User: The target is a DUF190 domain-containing protein from Acidimicrobiales.

Target sequence: MDEIATKVSIFFSEDDRLHHHSLHEAVLNRAKDYGVTGATVWRGIEGFGRSGHVRTSRFPDANTGLPLVVELIDSPERMEDFLMTIGDLAHGFLVTKEEVRVTRIQIPAS

Starting nanobody, numbered sequentially: QVQLQESGGGLVQAGGSLRLSCAASGRTSSVKGMGWFRQAPGKEREFVATINFKGGSTYYTDSVKGRFTISRDNAKNTVYLQMNSLKPDDTAVYYCAAALLAGPKPTSLIHYDYWGQGTQVTVSS

Backbone model:
Amino acid sequence: MDEIATKVSIFFSEDDRLHHHSLHEAVLNRAKDYGVTGATVWRGIEGFGRSGHVRTSRFPDANTGLPLVVELIDSPERMEDFLMTIGDLAHGFLVTKEEVRVTRIQIPAS
Amino acid sequence: QVQLQESGGGLVQAGGSLRLSCAASGRTSSVKGMGWFRQAPGKEREFVATINFKGGSTYYTDSVKGRFTISRDNAKNTVYLQMNSLKPDDTAVYYCAAALLAGPKPTSLIHYDYWGQGTQVTVSS
């Protein structure tokens, strides 16, 4: 049984913070509290964003945070509602949205 | 893993009542809510009602408000759908569903992790 959902990707780095918390952790915690259907944080090995600085695990500077992507999946209405609640965290960051088909693989009862 | 078993479906005349039951077994402590969906011939499966296990709040699709009541028996891990004032348009296979995450407006199929096999409800005019 397929359903249409919205997948959102928010592009952060390990260095992006709000007060005492990293932004990716803050978004993940809010997603958990809201009950977002799925949320995953991905760490990139190399990339750049709004600063233009390449962030990579290959340089010796251990203080340079790696690229992160927070991936969220939920029904279109709930995703839209959730995104409105995190404007304080995600304002100014690159966000991508895509329509996806979602299913749960189920084994028929015998 | 959670298994769901519906019962209580059948044939009823318009204006009548039925009570559906859904018994949950397995790792039921992980279930945060349960609900009912229905599917009429030729239509997509649609949300009917849900109950949040924390606080007991309920939510209903508009077409059943005031006629259907969802309730829970904590001791038996069982959820009920009391269907009153039934109409021919209520004819469908009714499916019980269980959610491992609590969230607002749990009206989409993707919000539910486990499903029963369904029970037929037929309302004759």

All structures and mutation effects here come from computed predictions of the interface, not from measurements.

What does I110L+H111Q do?

Advisor: It ranks far lower than the start. In CDR3, Ile110 originally packs against the target's Glu3, Asp74, Ser75 and Val102, while His111 hydrogen-bonds to target Asp74, Ser75 and Arg78. The mutant has no reliable pose, and either mutation could be responsible.

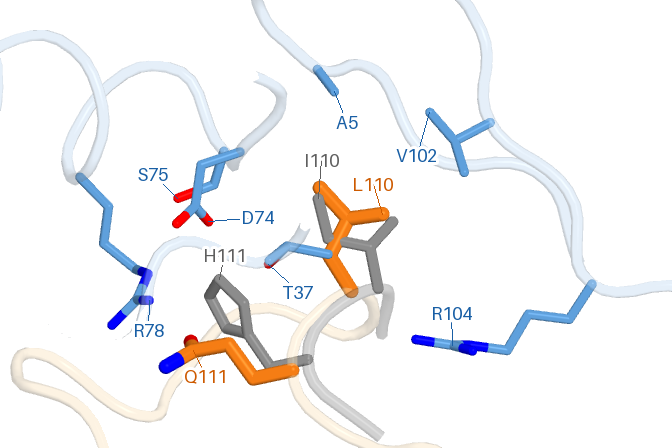
I110L+H111Q near target Asp74, Ser75, Arg78 and Val102, with old side chains gray, new ones orange and target residues blue. Throughout, dashed lines are the polar contacts of just the one model drawn; the description keeps to bonds found in a majority of the models.

User: And I110Y?

Advisor: The predicted effect is strongly negative, again without a dependable pose. The spot Ile110 occupies may not accommodate tyrosine's length or its polar hydroxyl.

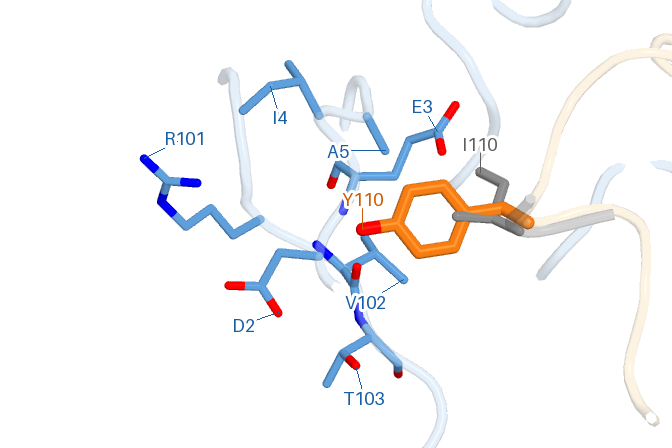
I110Y laid onto the earlier pose, near target Glu3, Ala5 and Val102.

User: What about L101K+S108A?

Advisor: It ranks higher and becomes the baseline. Leu101 only grazes the target's Val36 and Thr37, whereas lysine hydrogen-bonds to the Thr37 backbone. Ala108 gives up serine's hydrogen bond to target Glu3, but Ile110 gains a backbone bond there and trades packing on Ser75 for Thr37. Lysine's new bond plausibly helps, though neither mutation is tested alone.

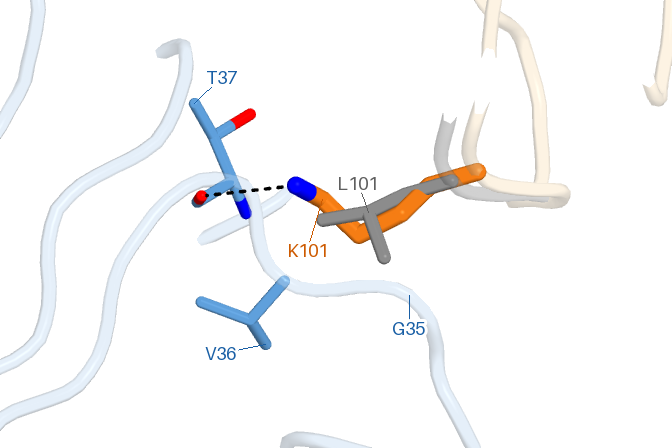
L101K beside target Gly35, Val36 and Thr37.

User: How does L109Y+I110L fare?

Advisor: Far lower than the baseline. Leu109 normally lies against the target's Met1 and Glu3, and both it and Ile110 form backbone hydrogen bonds to Glu3. The mutant cannot be placed with confidence. Leucine at 110 recurs in both pairs with this problem, which makes it a suspect.

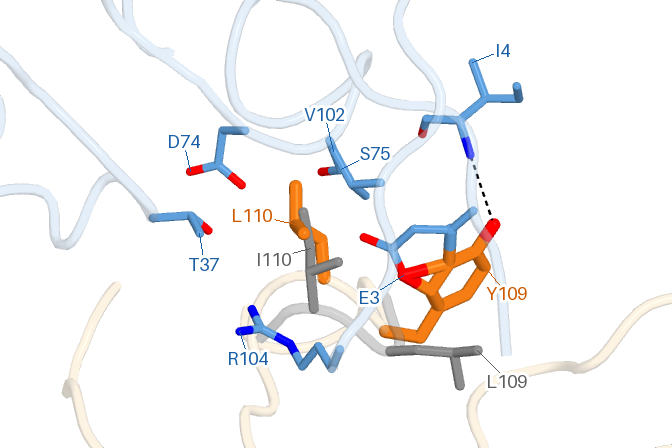
L109Y+I110L near target Glu3, Thr37, Asp74 and Val102.

User: F53L+K105R?

Advisor: The ranking is essentially unchanged, so the baseline stays. Position 53, in CDR2, has no consistent target contact with either residue. Lys105 forms a salt bridge with the target's Glu77, and arginine reaches Asp81 too, but that brings this pair no net gain.

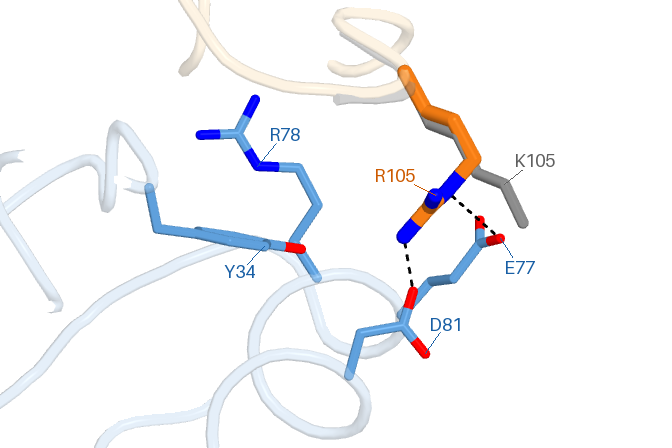
K105R beside target Glu77 and Asp81.

User: What happens with P104V?

Advisor: The effect is predicted to be strongly negative. The binder's Pro104 rests against target Tyr34, and its backbone hydrogen-bonds to target Arg78. Valine leaves the pose uncertain, perhaps because proline's ring holds CDR3 in shape.

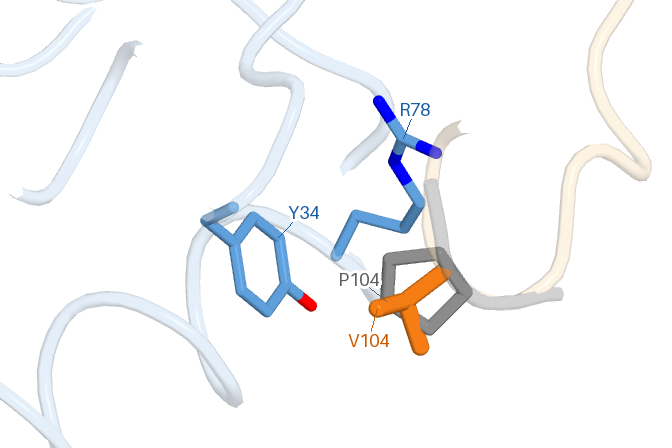
P104V near target Tyr34 and Arg78.

User: And K105R+D113N?

Advisor: This mutant ranks higher and is the new baseline. Arg105 again bridges to the target's Glu77 and Asp81, which suits its broad, positively charged tip. Asn113 exchanges aspartate's salt bridge with target Arg104 for a backbone hydrogen bond to target Gln106. Since K105R gives no gain alongside F53L, D113N may matter, but it is not isolated.

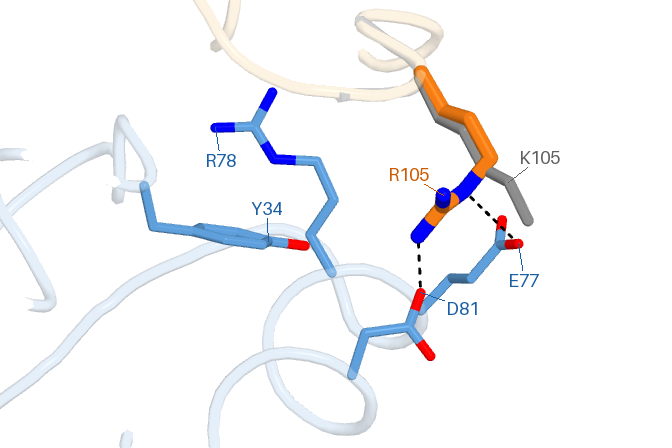
K105R with target Tyr34, Glu77, Arg78 and Asp81.

User: What does A102P+P104V do?

Advisor: It ranks much lower, with no trustworthy pose. The binder's Ala102 only brushes target Tyr34 and Gly35. P104V already has this effect alone, and a proline two positions earlier does not rescue it.

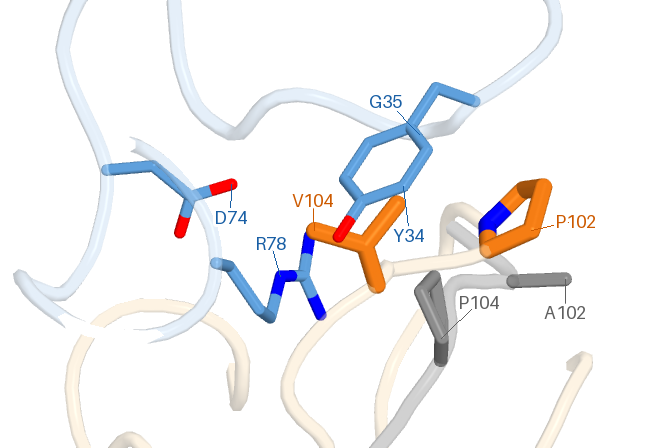
A102P+P104V laid onto the earlier pose, near target Tyr34, Gly35 and Arg78.

User: How about G103S+P106V?

Advisor: The predicted effect is large and negative. Both positions have only glancing contact, before and after, around the target's Arg78. Yet Arg105 loses its bridge to target Glu77, and Ile110 its packing on target Asp74. Replacing glycine and proline, which both shape backbones, may distort the loop.

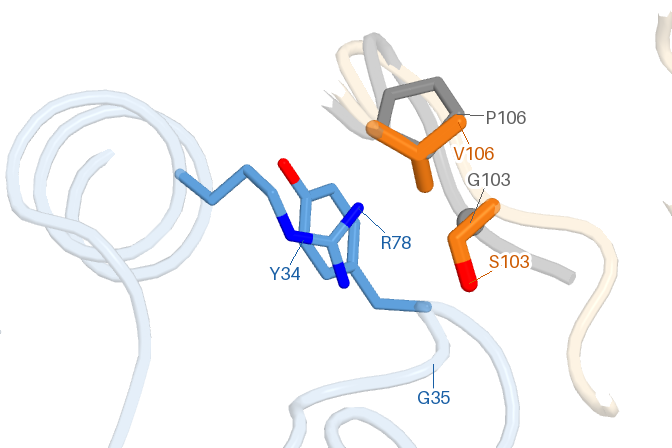
G103S+P106V near target Tyr34, Gly35 and Arg78.

User: P106V+I110Q?

Advisor: It falls far below the baseline and has no well-defined pose. Pro106 only skims the target's Arg78, while Ile110 packs against target Glu3, Thr37, Asp74 and Val102. Polar glutamine may suit that spot poorly, but P106V could also contribute.

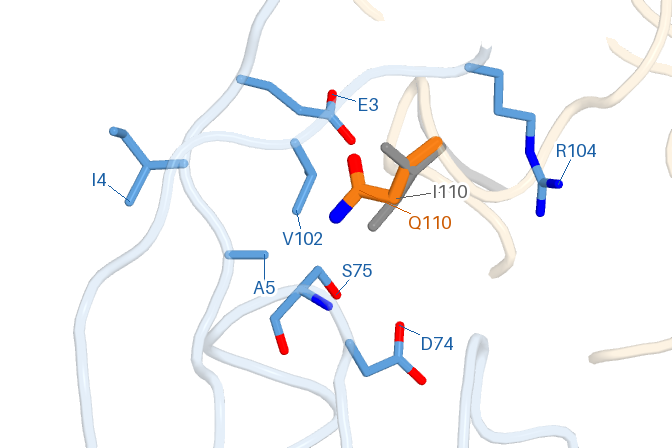
I110Q laid onto the earlier pose, near target Glu3, Asp74 and Val102.

User: What about I110V?

Advisor: It ranks far lower. Valine keeps the backbone hydrogen bonds to the target's Glu3 and Arg104 but no longer packs on Thr37 or Asp74, and Arg105 loses its bridge to target Glu77. One carbon shorter than isoleucine, valine probably underfills the site.

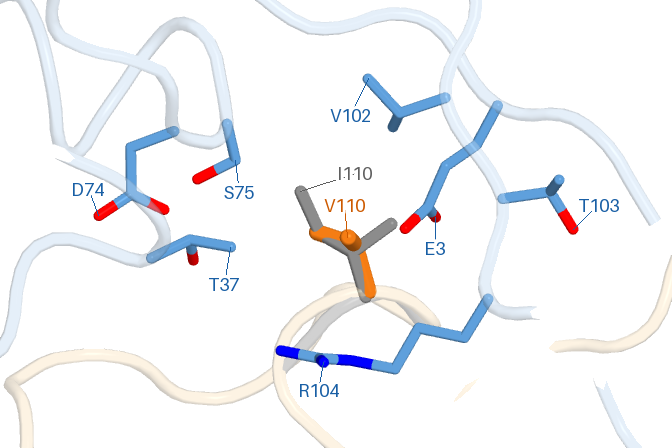
I110V among target Glu3, Thr37, Asp74 and Val102.

User: And L109W?

Advisor: The predicted effect is negative. Tryptophan retains leucine's contacts with the target's Met1 and Glu3, spreads onto Asp2, Thr103 and Arg104, and adds a hydrogen bond to Glu3. His111 gains one to target Ser75, but Ile110 loses its packing on target Asp74. The bulky ring may nudge its neighbor out of place.

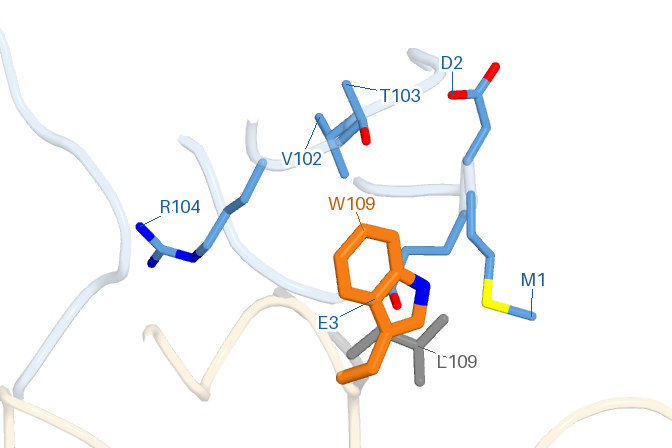
L109W beside target Met1, Asp2, Glu3, Thr103 and Arg104.

User: How does P104E rank?

Advisor: Much lower. Glutamate preserves the backbone hydrogen bond to target Arg78 but loses the packing on target Tyr34, and framework Arg45 comes off target Met1. As with valine, the missing proline ring may be the cause.

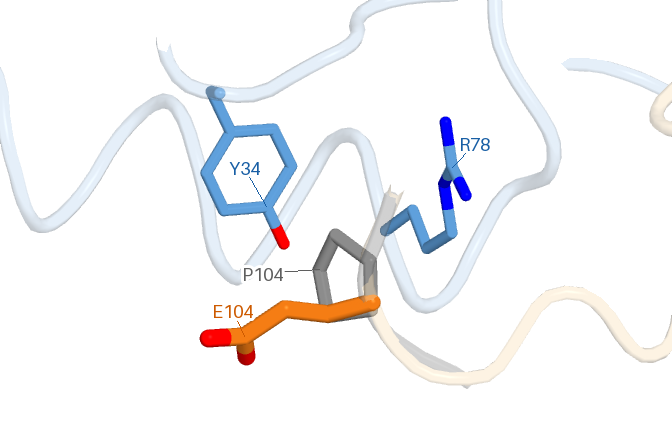
P104E near target Tyr34 and Arg78.

User: What does I110F do?

Advisor: The predicted effect is positive, making this the baseline. Phenylalanine keeps isoleucine's backbone bonds and packing, and also reaches the target's Ala5 and Ser75. The gain comes despite losing the Arg45 contact with target Met1 and the His111 hydrogen bond to target Arg78. The ring seems to fill the site better, which suggests that tyrosine's problem is its hydroxyl.

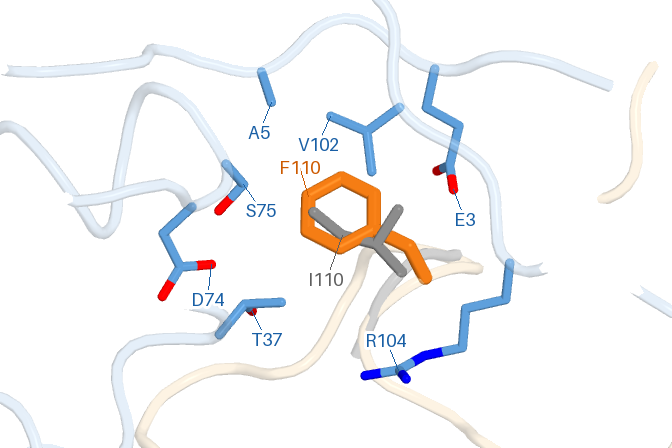
I110F among target Glu3, Ala5, Thr37, Asp74, Ser75 and Val102.

User: R105K+H111Q?

Advisor: That ranks lower. Lys105 makes neither of arginine's salt bridges to the target's Glu77 and Asp81. Gln111 keeps histidine's contacts with target Asp74 and Arg78 and adds a hydrogen bond to Ser75, while Lys101 loses its bonds to the target backbone. The lost bridges and bonds are plausible causes, though the two mutations cannot be separated.

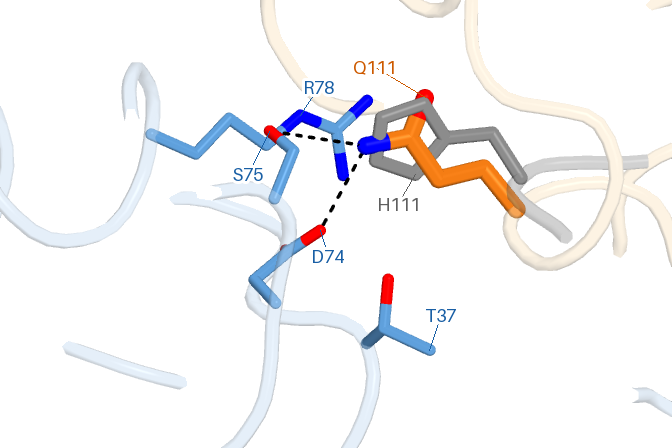
H111Q near target Asp74, Ser75 and Arg78.

User: What about G103T?

Advisor: It ranks far below the baseline. Where glycine hardly meets the target, threonine packs on its Gly35 and Arg78 and hydrogen-bonds to Arg78, as His111 now does again. However, Arg105 loses its bridge to target Glu77, just as in the Ser103 mutant. The loop may need a backbone shape that glycine adopts most easily.

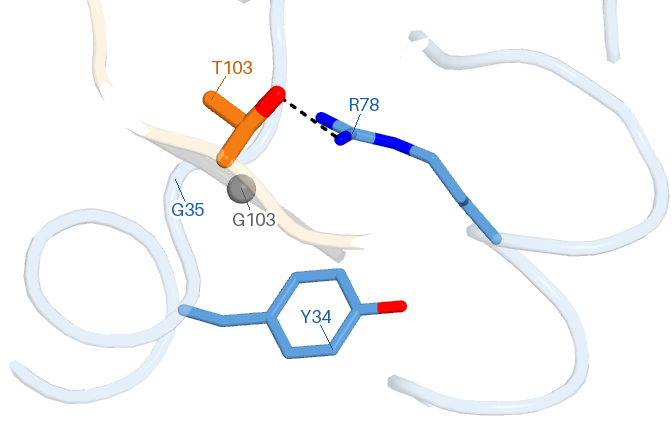
G103T beside target Tyr34, Gly35 and Arg78.

User: And K101Q?

Advisor: The predicted effect is about neutral, so lysine stays. In this baseline it packs on the target's Gly35 and hydrogen-bonds to the backbone of Val36 and Thr37. Glutamine keeps the Val36 bond and packs on Thr37, suggesting that a long hydrogen-bond donor suffices without a charge.

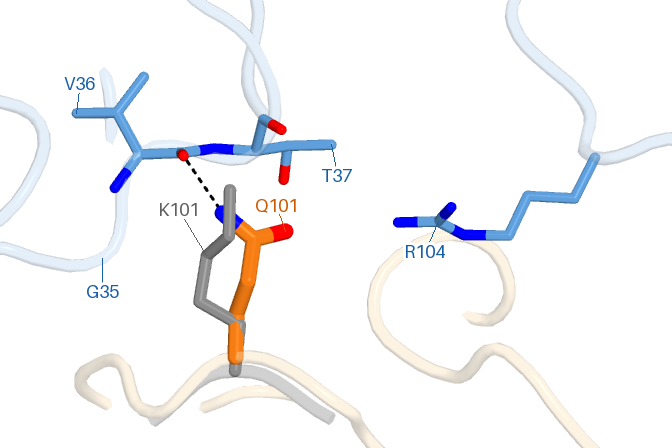
K101Q beside target Gly35, Val36 and Thr37.

User: How does P104Y fare?

Advisor: It ranks far lower. Tyrosine retains both the packing on target Tyr34 and the backbone bond to target Arg78, so those contacts do not explain the drop. Arg105 loses its bridge to target Asp81, consistent with proline positioning the surrounding loop.

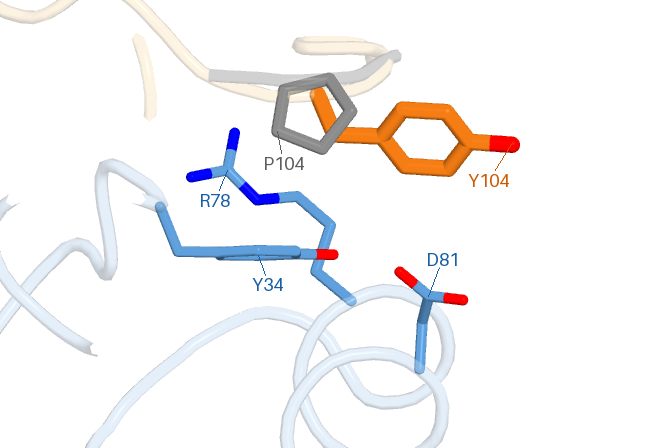
P104Y near target Tyr34, Arg78 and Asp81.

User: Which design is best overall?

Advisor: The one carrying L101K+K105R+S108A+I110F+D113N, all in CDR3. It ranks far higher than the start, and its interface is predicted with confidence.

Final sequence: QVQLQESGGGLVQAGGSLRLSCAASGRTSSVKGMGWFRQAPGKEREFVATINFKGGSTYYTDSVKGRFTISRDNAKNTVYLQMNSLKPDDTAVYYCAAALKAGPRPTALFHYNYWGQGTQVTVSS

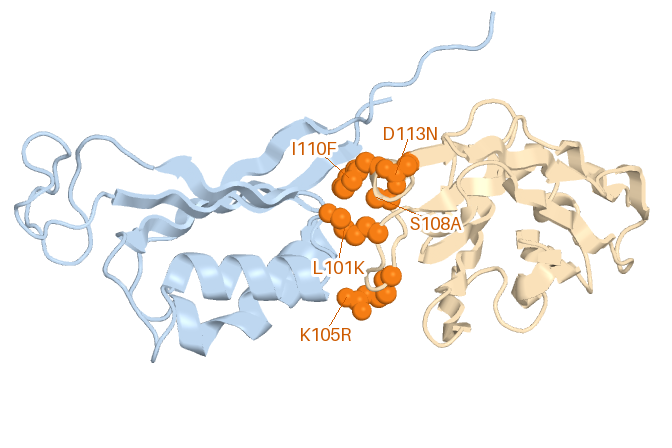
The final complex, with the target pale blue, the binder pale orange and side chains that differ from the start as orange spheres.

User: What does this target want from a binder?

Advisor: The predictions favor an interface carried by CDR3 and centered on Phe110. Its nonpolar ring sits among the target's Glu3, Ala5, Thr37, Asp74, Ser75 and Val102, while its backbone bonds to Glu3 and Arg104. Beside it, they favor Leu109 against target Glu3, and His111 against target Asp74 and Arg78.

Position 105 appears best served by arginine, facing the target's acidic Glu77 and Asp81. Position 101 suits a long donor, lysine or glutamine, reaching the target backbone around Val36. Gly103 and Pro104, near target Tyr34 and Arg78, are worth keeping, probably for loop shape.

The predictions argue against replacing either of those two, against valine or tyrosine at 110, and against tryptophan at 109. Leucine or glutamine at 110 and valine at 106 are also suspect, though seen only in pairs. Added contacts are not enough on their own, as Trp109 and Thr103 both touch more of the target yet rank lower.